The starting design is a nanobody directed at an archaeal VapC family toxin from a type II toxin-antitoxin system.

Target sequence: MTCFIDTSMFVAAYNKKDKYHSDANKILSDAFEGEYGTIYTSDYILNETITLILKRMKNVKIAKQLGNAILSSPRINLVVIDTRIVLNAYTTFIKKSYLFDSFTDYTSYEMTKEYNIEHLLSYDSDFDKVDVNRVY

Starting nanobody: QVQLQESGGGLVQAGGSLRLSCAASGSAFSVYVVGWYRQAPGKEREFVAAISGDGITEYADSVKGRFTISRDNAKNTVYLQMNSLKPEDTAVYYCAVGLALGGDMAYWGQGTQVTVSS

The predicted pose of the binder on its target:
Amino acid sequence: MTCFIDTSMFVAAYNKKDKYHSDANKILSDAFEGEYGTIYTSDYILNETITLILKRMKNVKIAKQLGNAILSSPRINLVVIDTRIVLNAYTTFIKKSYLFDSFTDYTSYEMTKEYNIEHLLSYDSDFDKVDVNRVY
Amino acid sequence: QVQLQESGGGLVQAGGSLRLSCAASGSAFSVYVVGWYRQAPGKEREFVAAISGDGITEYADSVKGRFTISRDNAKNTVYLQMNSLKPEDTAVYYCAVGLALGGDMAYWGQGTQVTVSS
Repeated sequence: MTCFIDTSMFVAAYNKKDKYHSDANKILSDAFEGEYGTIYTSDYILNETITLILKRMKNVKIAKQLGNAILSSPRINLVVIDTRIVLNAYTTFIKKSYLFDSFTDYTSYEMTKEYNIEHLLSYDSDFDKVDVNRVY
Repeated sequence: QVQLQESGGGLVQAGGSLRLSCAASGSAFSVYVVGWYRQAPGKEREFVAAISGDGITEYADSVKGRFTISRDNAKNTVYLQMNSLKPEDTAVYYCAVGLALGGDMAYWGQGTQVTVSS
């Protein structure tokens, strides 16, 4: 039992104006309580999430709360994306550049294979184009 | 699932003080925002106070300066110190948890009655 949380799910849970906020808040809270097993995310997701909140929402308070959740939770395994995952993600991007809108998404996809992720907690429907079990 | 148990409610005279406690089960307490809400008879549930995992607090205007929220992550407990109580503070007080200050709550307690007599 493993899950991976991406940017879209984090942002929805921490942005009260998101149309999925109530659902995401429940899904992530259940994940923290073990519903989806071991929780993974990545430094690329942390980077993308904090940057999006700072640039698009202009909300330092939410950025701090979410950063604390990702960095301080004993339940989240924060993986530093290594050169092998970067090169695999780039290869997938070159072969199938239509799949995702960000390089972070390509790295998240490679993480799902590397860590045998059973549940991808994500509102990004682009992942429905690939062989992952998306929870939304 | 997070289970929440409020305690410390009761009857108190106006001007008095009470301290509410909310004990939480679960393994990720330090990540949660804990909030207190209240519902008086015939009224809608209203926000009272909240505290984030790293100690950032928010208060409703009606309780600022009189109520203090605090948390003890080692004990999985949040406290609401209520001073200078008024009859208008009479309500069932609910503890709840969620992920973000100002956001929705995912788990709710059963409530504890606070009655302030004049």

All structures and binding outcomes described here come from computation, and none has been measured. Residues are numbered sequentially along each chain, not by an antibody scheme, and belong to the nanobody unless marked as the target's.

The nanobody sits on a largely helical surface. In CDR3, L99 lies against target Y14, L28 and F32, while D104 hydrogen-bonds to target H21, S22 and N25. CDR1 covers target F32 and E33 and reaches target R75, and E58 of CDR2 forms a salt bridge with target K61.

## Variant 1: A28S/A106S

When A28S/A106S is introduced, the predicted complex is tighter. In CDR1, A28 rests on target F32, whereas S28 hydrogen-bonds to its backbone. In CDR3, position 106 trades packing on target K26 for hydrogen bonds to target N25 and S29. Both small hydroxyls find polar partners, which plausibly explains the gain. This variant becomes the current lead.

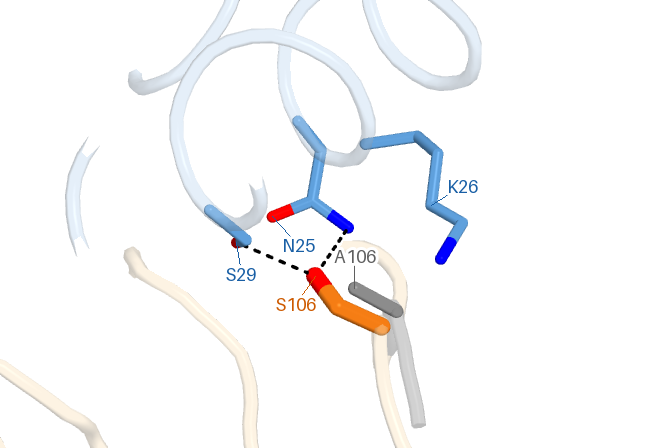
A106S beside target N25, K26 and S29, with the old side chain gray, the new one orange and target residues blue. In every panel, a dashed line is a polar contact in that particular model; the description keeps to bonds found in a majority of the models.

## Variant 2: G26K/G103D

The G26K/G103D variant's predicted engagement with the target fades sharply. In the current lead, G26 only grazes target E33, and G103 target K16 and H21. Although the new charges look complementary, no reliable pose emerges, perhaps because one site needs glycine's compactness or flexibility.

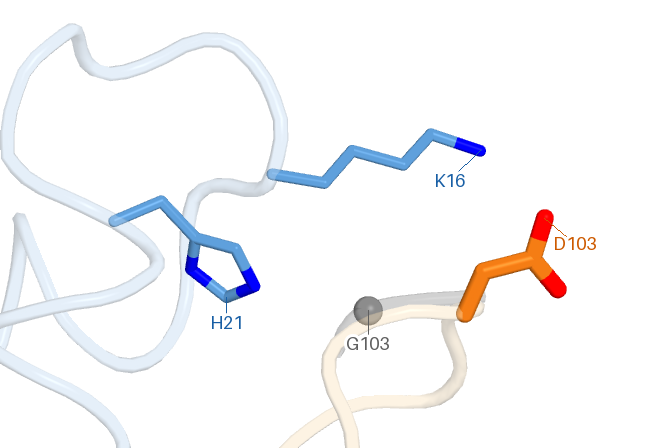
G103D near target K16 and H21, with the variant laid onto the earlier pose.

## Variant 3: S28V/L99Y

Introducing S28V/L99Y brings a steep decline in predicted binding. The variant cannot be placed with confidence. Valine lacks the hydroxyl that bonds to the target F32 backbone, and tyrosine may be too large and polar for the site among target Y14, L28 and F32.

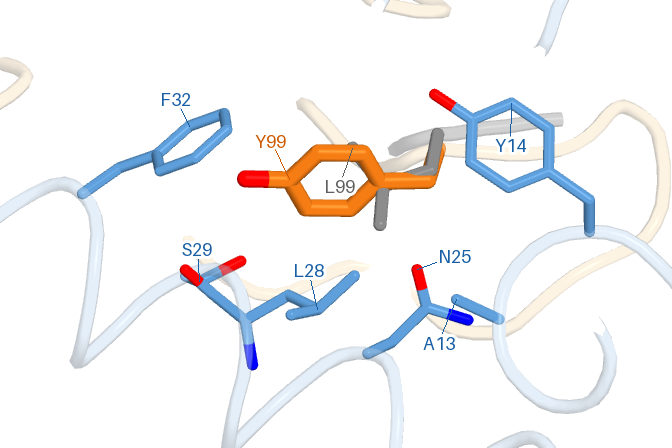
L99Y among target A13, Y14, N25, L28, S29 and F32.

## Variant 4: L101Y/G103L

With L101Y/G103L, the modelled complex is much weaker. In the current lead, L101 packs against target Q65 and bonds to it through the backbone. The variant has no dependable pose, so crowding of CDR3 is only an inference, though this is another setback involving G103.

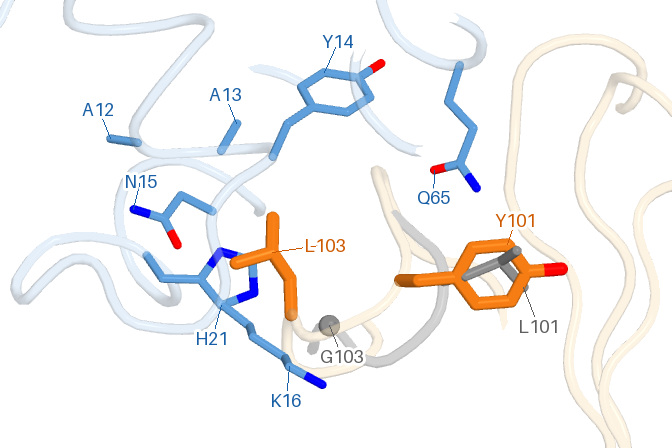
G103L and L101Y laid onto the earlier pose, with target A12, A13, Y14, N15, K16, H21 and Q65.

## Variant 5: G26S/S30G

The G26S/S30G variant's predicted engagement intensifies. S26 turns a glancing contact with target E33 into a hydrogen bond, a natural pairing of hydroxyl and carboxylate. Position 30 only brushes target N68 either way, but a contribution from glycine cannot be excluded. Both substitutions enter the current lead.

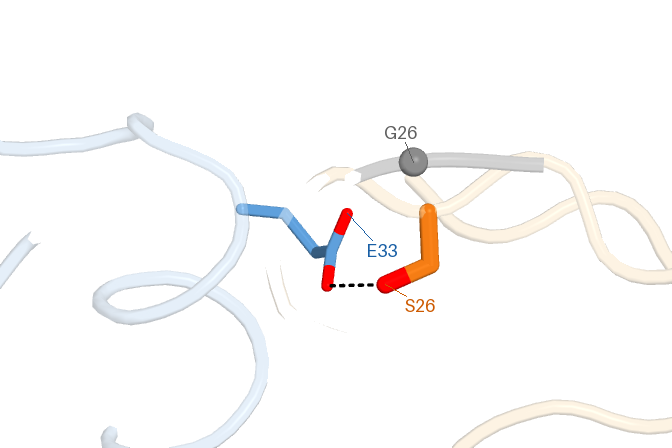
G26S beside target E33.

## Variant 6: G30Q/Y32L/M105F

Introducing G30Q/Y32L/M105F lowers predicted binding. Y32 packs and hydrogen-bonds with target S29 and E33, whereas L32 scarcely reaches E33. Q30 gains a bond to the target S72 backbone, and position 105 stays peripheral. L99 also loses its backbone bond to target N25. The missing ring at 32 is a plausible cause, though not an isolated one.

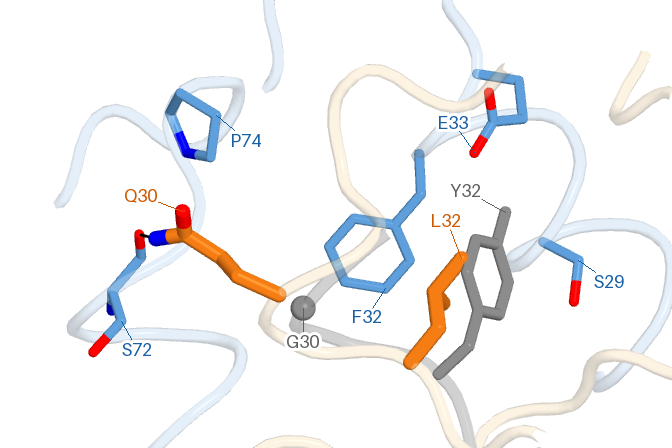
Y32L and G30Q with target S29, F32, E33, S72 and P74.

## Variant 7: V31N/D104Y

When V31N/D104Y is introduced, the predicted complex is far weaker. N31 stays against target F32 and bonds to target S73, but gives up target A69. Y104 lies against target S22 and N25 without aspartate's hydrogen bonds to either, and S106 loses a bond to target N25. Packing appears a poor replacement for this polar network.

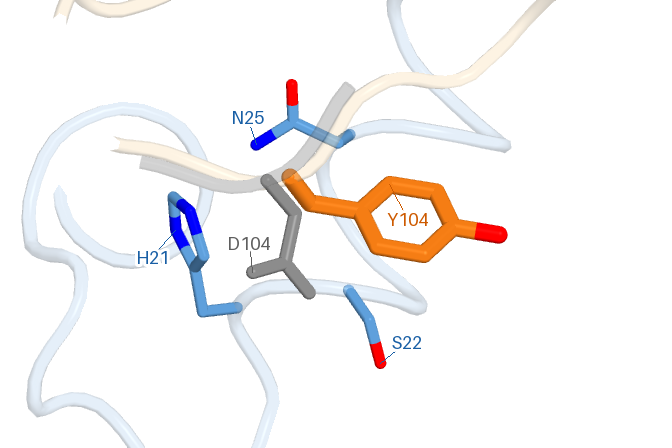
D104Y with target H21, S22 and N25.

## Variant 8: S26G/S106A

The S26G/S106A variant's modelled engagement drops steeply. These reversions remove the hydrogen bonds from S26 to target E33 and from S106 to target N25 and S29, leaving A106 against target K26. S27 also releases target R75. The result supports keeping the two serines without separating their contributions.

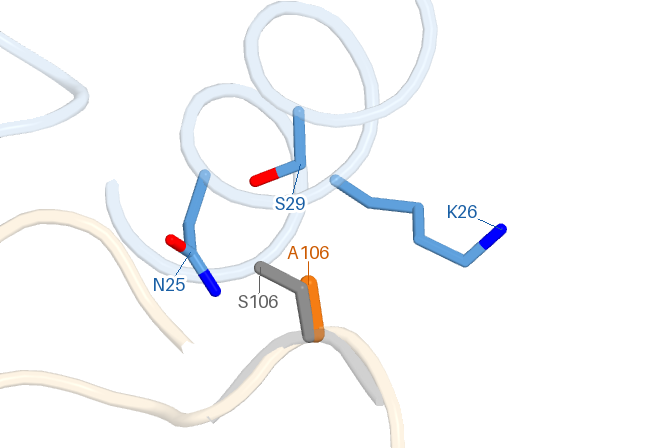
S106A with target N25, K26 and S29.

## Variant 9: Y32V/M105E/S106E

Introducing Y32V/M105E/S106E causes a large fall in predicted binding. No convincing pose is found. The ring lying on target S29 and E33 is gone, as is the hydroxyl bridging target N25 and S29. Two glutamates next to D104 may also concentrate too much negative charge in CDR3.

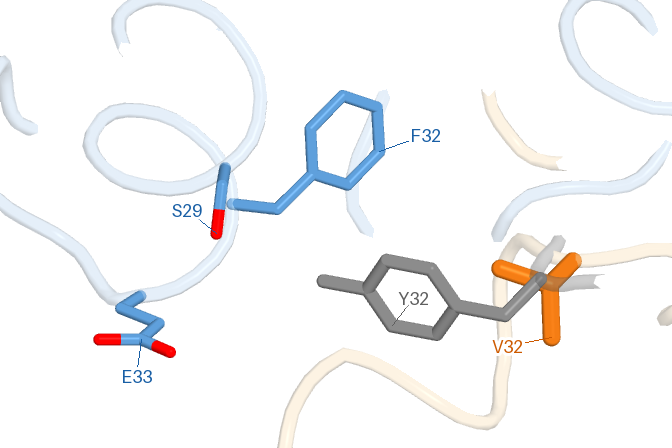
Y32V with target S29, F32 and E33.

## Variant 10: S26T/G102K/S106T

With S26T/G102K/S106T, the computed complex is weaker. T26 still bonds to target E33, and T106 to target N25 and S29, but the bond to the target N25 backbone disappears, as does that from S27 to target R75. The added methyl groups may shift the loops. K102 remains at the fringe of target K16, where like charges could repel.

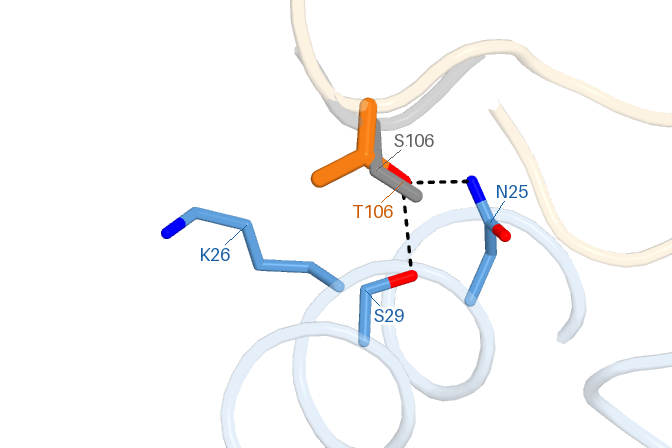
S106T with target N25, K26 and S29.

## Variant 11: Y32F/L99I/Y107F

The Y32F/L99I/Y107F variant's predicted engagement fades. I99 retains leucine's contacts and adds packing on target N25. Both phenylalanines preserve their packing but lose hydrogen bonds, position 32 to target S29 and E33 and position 107 to target D30. Either missing hydroxyl, or isoleucine's different branching, could be responsible.

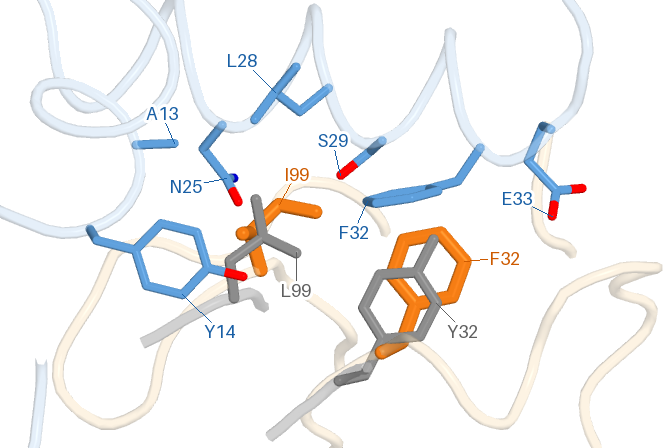
L99I and Y32F with target A13, Y14, N25, L28, S29, F32 and E33.

## Variant 12: Y32F/D54L/I56D

Introducing Y32F/D54L/I56D improves predicted binding. F32 again packs without tyrosine's hydrogen bonds, while S28 gains a backbone bond to target E33. In CDR2, D54 hardly meets the target, but L54 packs against target K64 and N68, plausibly using the lysine's aliphatic stem. D56 comes just within reach of target K61.

All three substitutions join the current lead. Y32F is evidently tolerated here, which shifts suspicion in variant 11 toward L99I or Y107F.

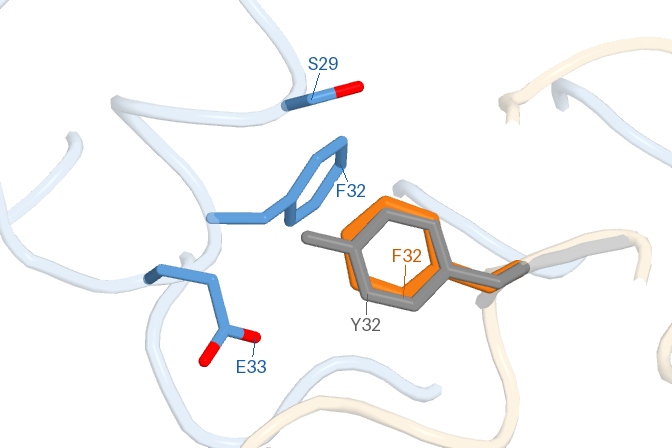
Y32F with target S29, F32 and E33.

## Variant 13: G30S/F32L/L99F

When G30S/F32L/L99F is introduced, the modelled complex is weaker. L32 abandons target S29 and E33, and neighboring S27 and S28 lose hydrogen bonds, suggesting that the ring steadies CDR1. F99 keeps the hydrophobic contacts but loses the backbone bond to target N25. S30 stays marginal.

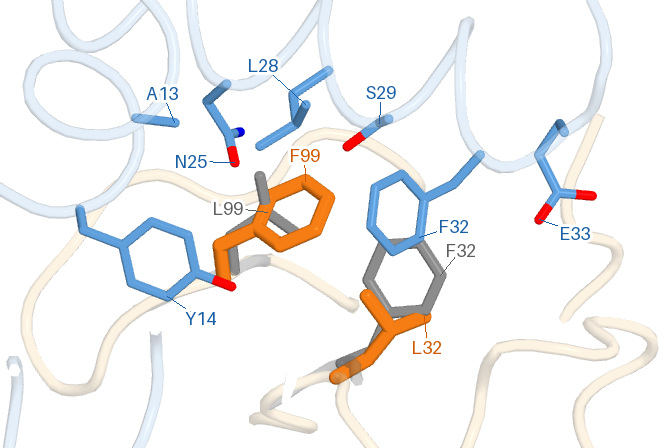
L99F and F32L with target A13, Y14, N25, L28, S29, F32 and E33.

## Variant 14: S26F/V31Y

The S26F/V31Y variant's predicted engagement falls markedly. F26 lies against target E33 but cannot replace serine's hydrogen bond. Y31 leaves target F32 and A69 for target N68, S72 and P74, retaining target S73. Despite these new contacts, the larger residues seem to disturb CDR1, as S27 and F32 lose their hold on target E33.

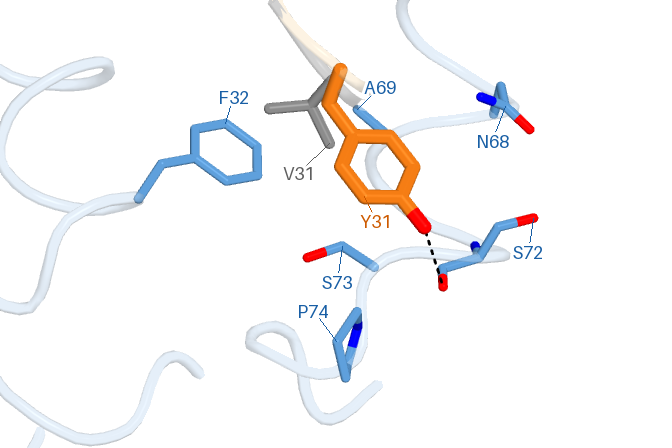
V31Y with target F32, N68, A69, S72, S73 and P74.

## Variant 15: S27F/S52Y/L101V

Introducing S27F/S52Y/L101V sharply reduces predicted binding. In the current lead, S27 bonds to target E33 and R75, while S52 and L101 contact target Q65. The variant yields no trustworthy pose. Rings may not fit where the serines sit, but with all three CDRs altered, the cause is unresolved.

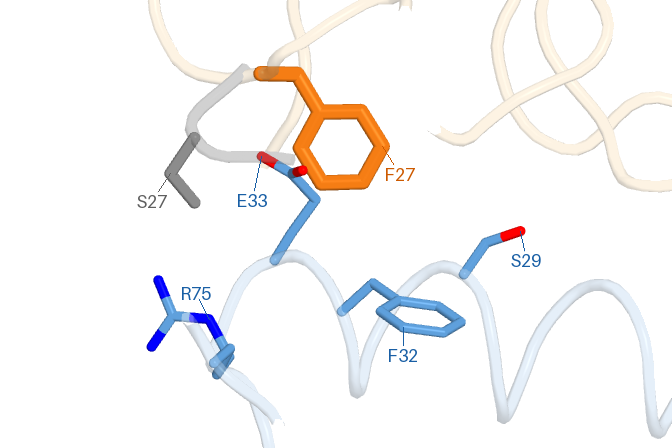
S27F laid onto the earlier pose, with target S29, F32, E33 and R75.

## Variant 16: D104W/Y107K

With D104W/Y107K, the predicted complex is much weaker. W104 keeps the backbone bonds to target H21 and N25 but loses the hydrogen bond to target S22. K107 makes no lasting contact, forfeiting tyrosine's packing on target S29 and its bond to target D30. A nearby opposite charge thus does not ensure a salt bridge.

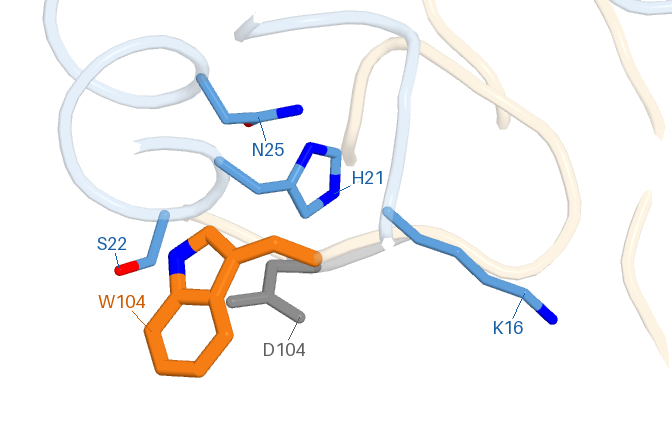
D104W with target K16, H21, S22 and N25.

## The resulting design

Variant 12 is the best design overall. It carries G26S/A28S/S30G/Y32F/D54L/I56D/A106S, has a confidently modelled interface, and is predicted to bind far better than the starting nanobody.

Final sequence: QVQLQESGGGLVQAGGSLRLSCAASSSSFGVFVVGWYRQAPGKEREFVAAISGLGDTEYADSVKGRFTISRDNAKNTVYLQMNSLKPEDTAVYYCAVGLALGGDMSYWGQGTQVTVSS

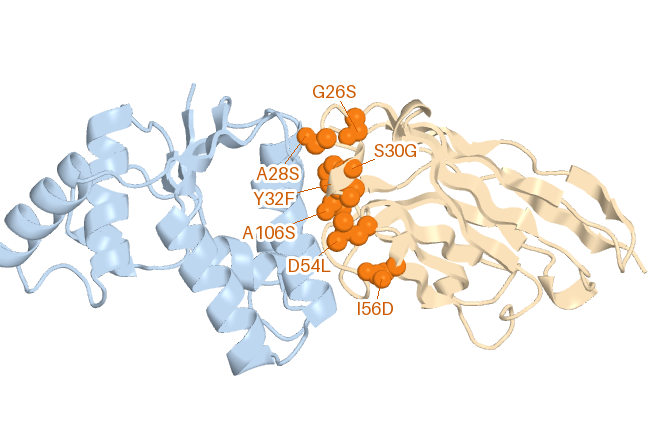
The whole final complex, with the target pale blue, the nanobody pale orange and side chains that differ from the start as orange spheres.

Because substitutions were tested in groups, preferences at single positions remain inferences. The predictions favor a hydrophobic core ringed by short polar side chains. L99 fits against target Y14, L28 and F32, flanked by A100 and V31. Serines at 26, 27 and 28 engage target F32, E33 and R75, while D104 and S106 bond along the helix bearing target H21, S22, N25 and S29. Position 32 favors an aromatic ring, with its hydroxyl dispensable, and position 107 a tyrosine that reaches target D30. Leucine at 54 appears to suit target K64 and N68.

The predictions argue against bulky replacements for the serines, V31 or D104, against aliphatic residues at 32, and against exchanging L99 or G103. Charge matching alone, or extra packing at the expense of the polar network around target N25 and E33, is not expected to strengthen binding.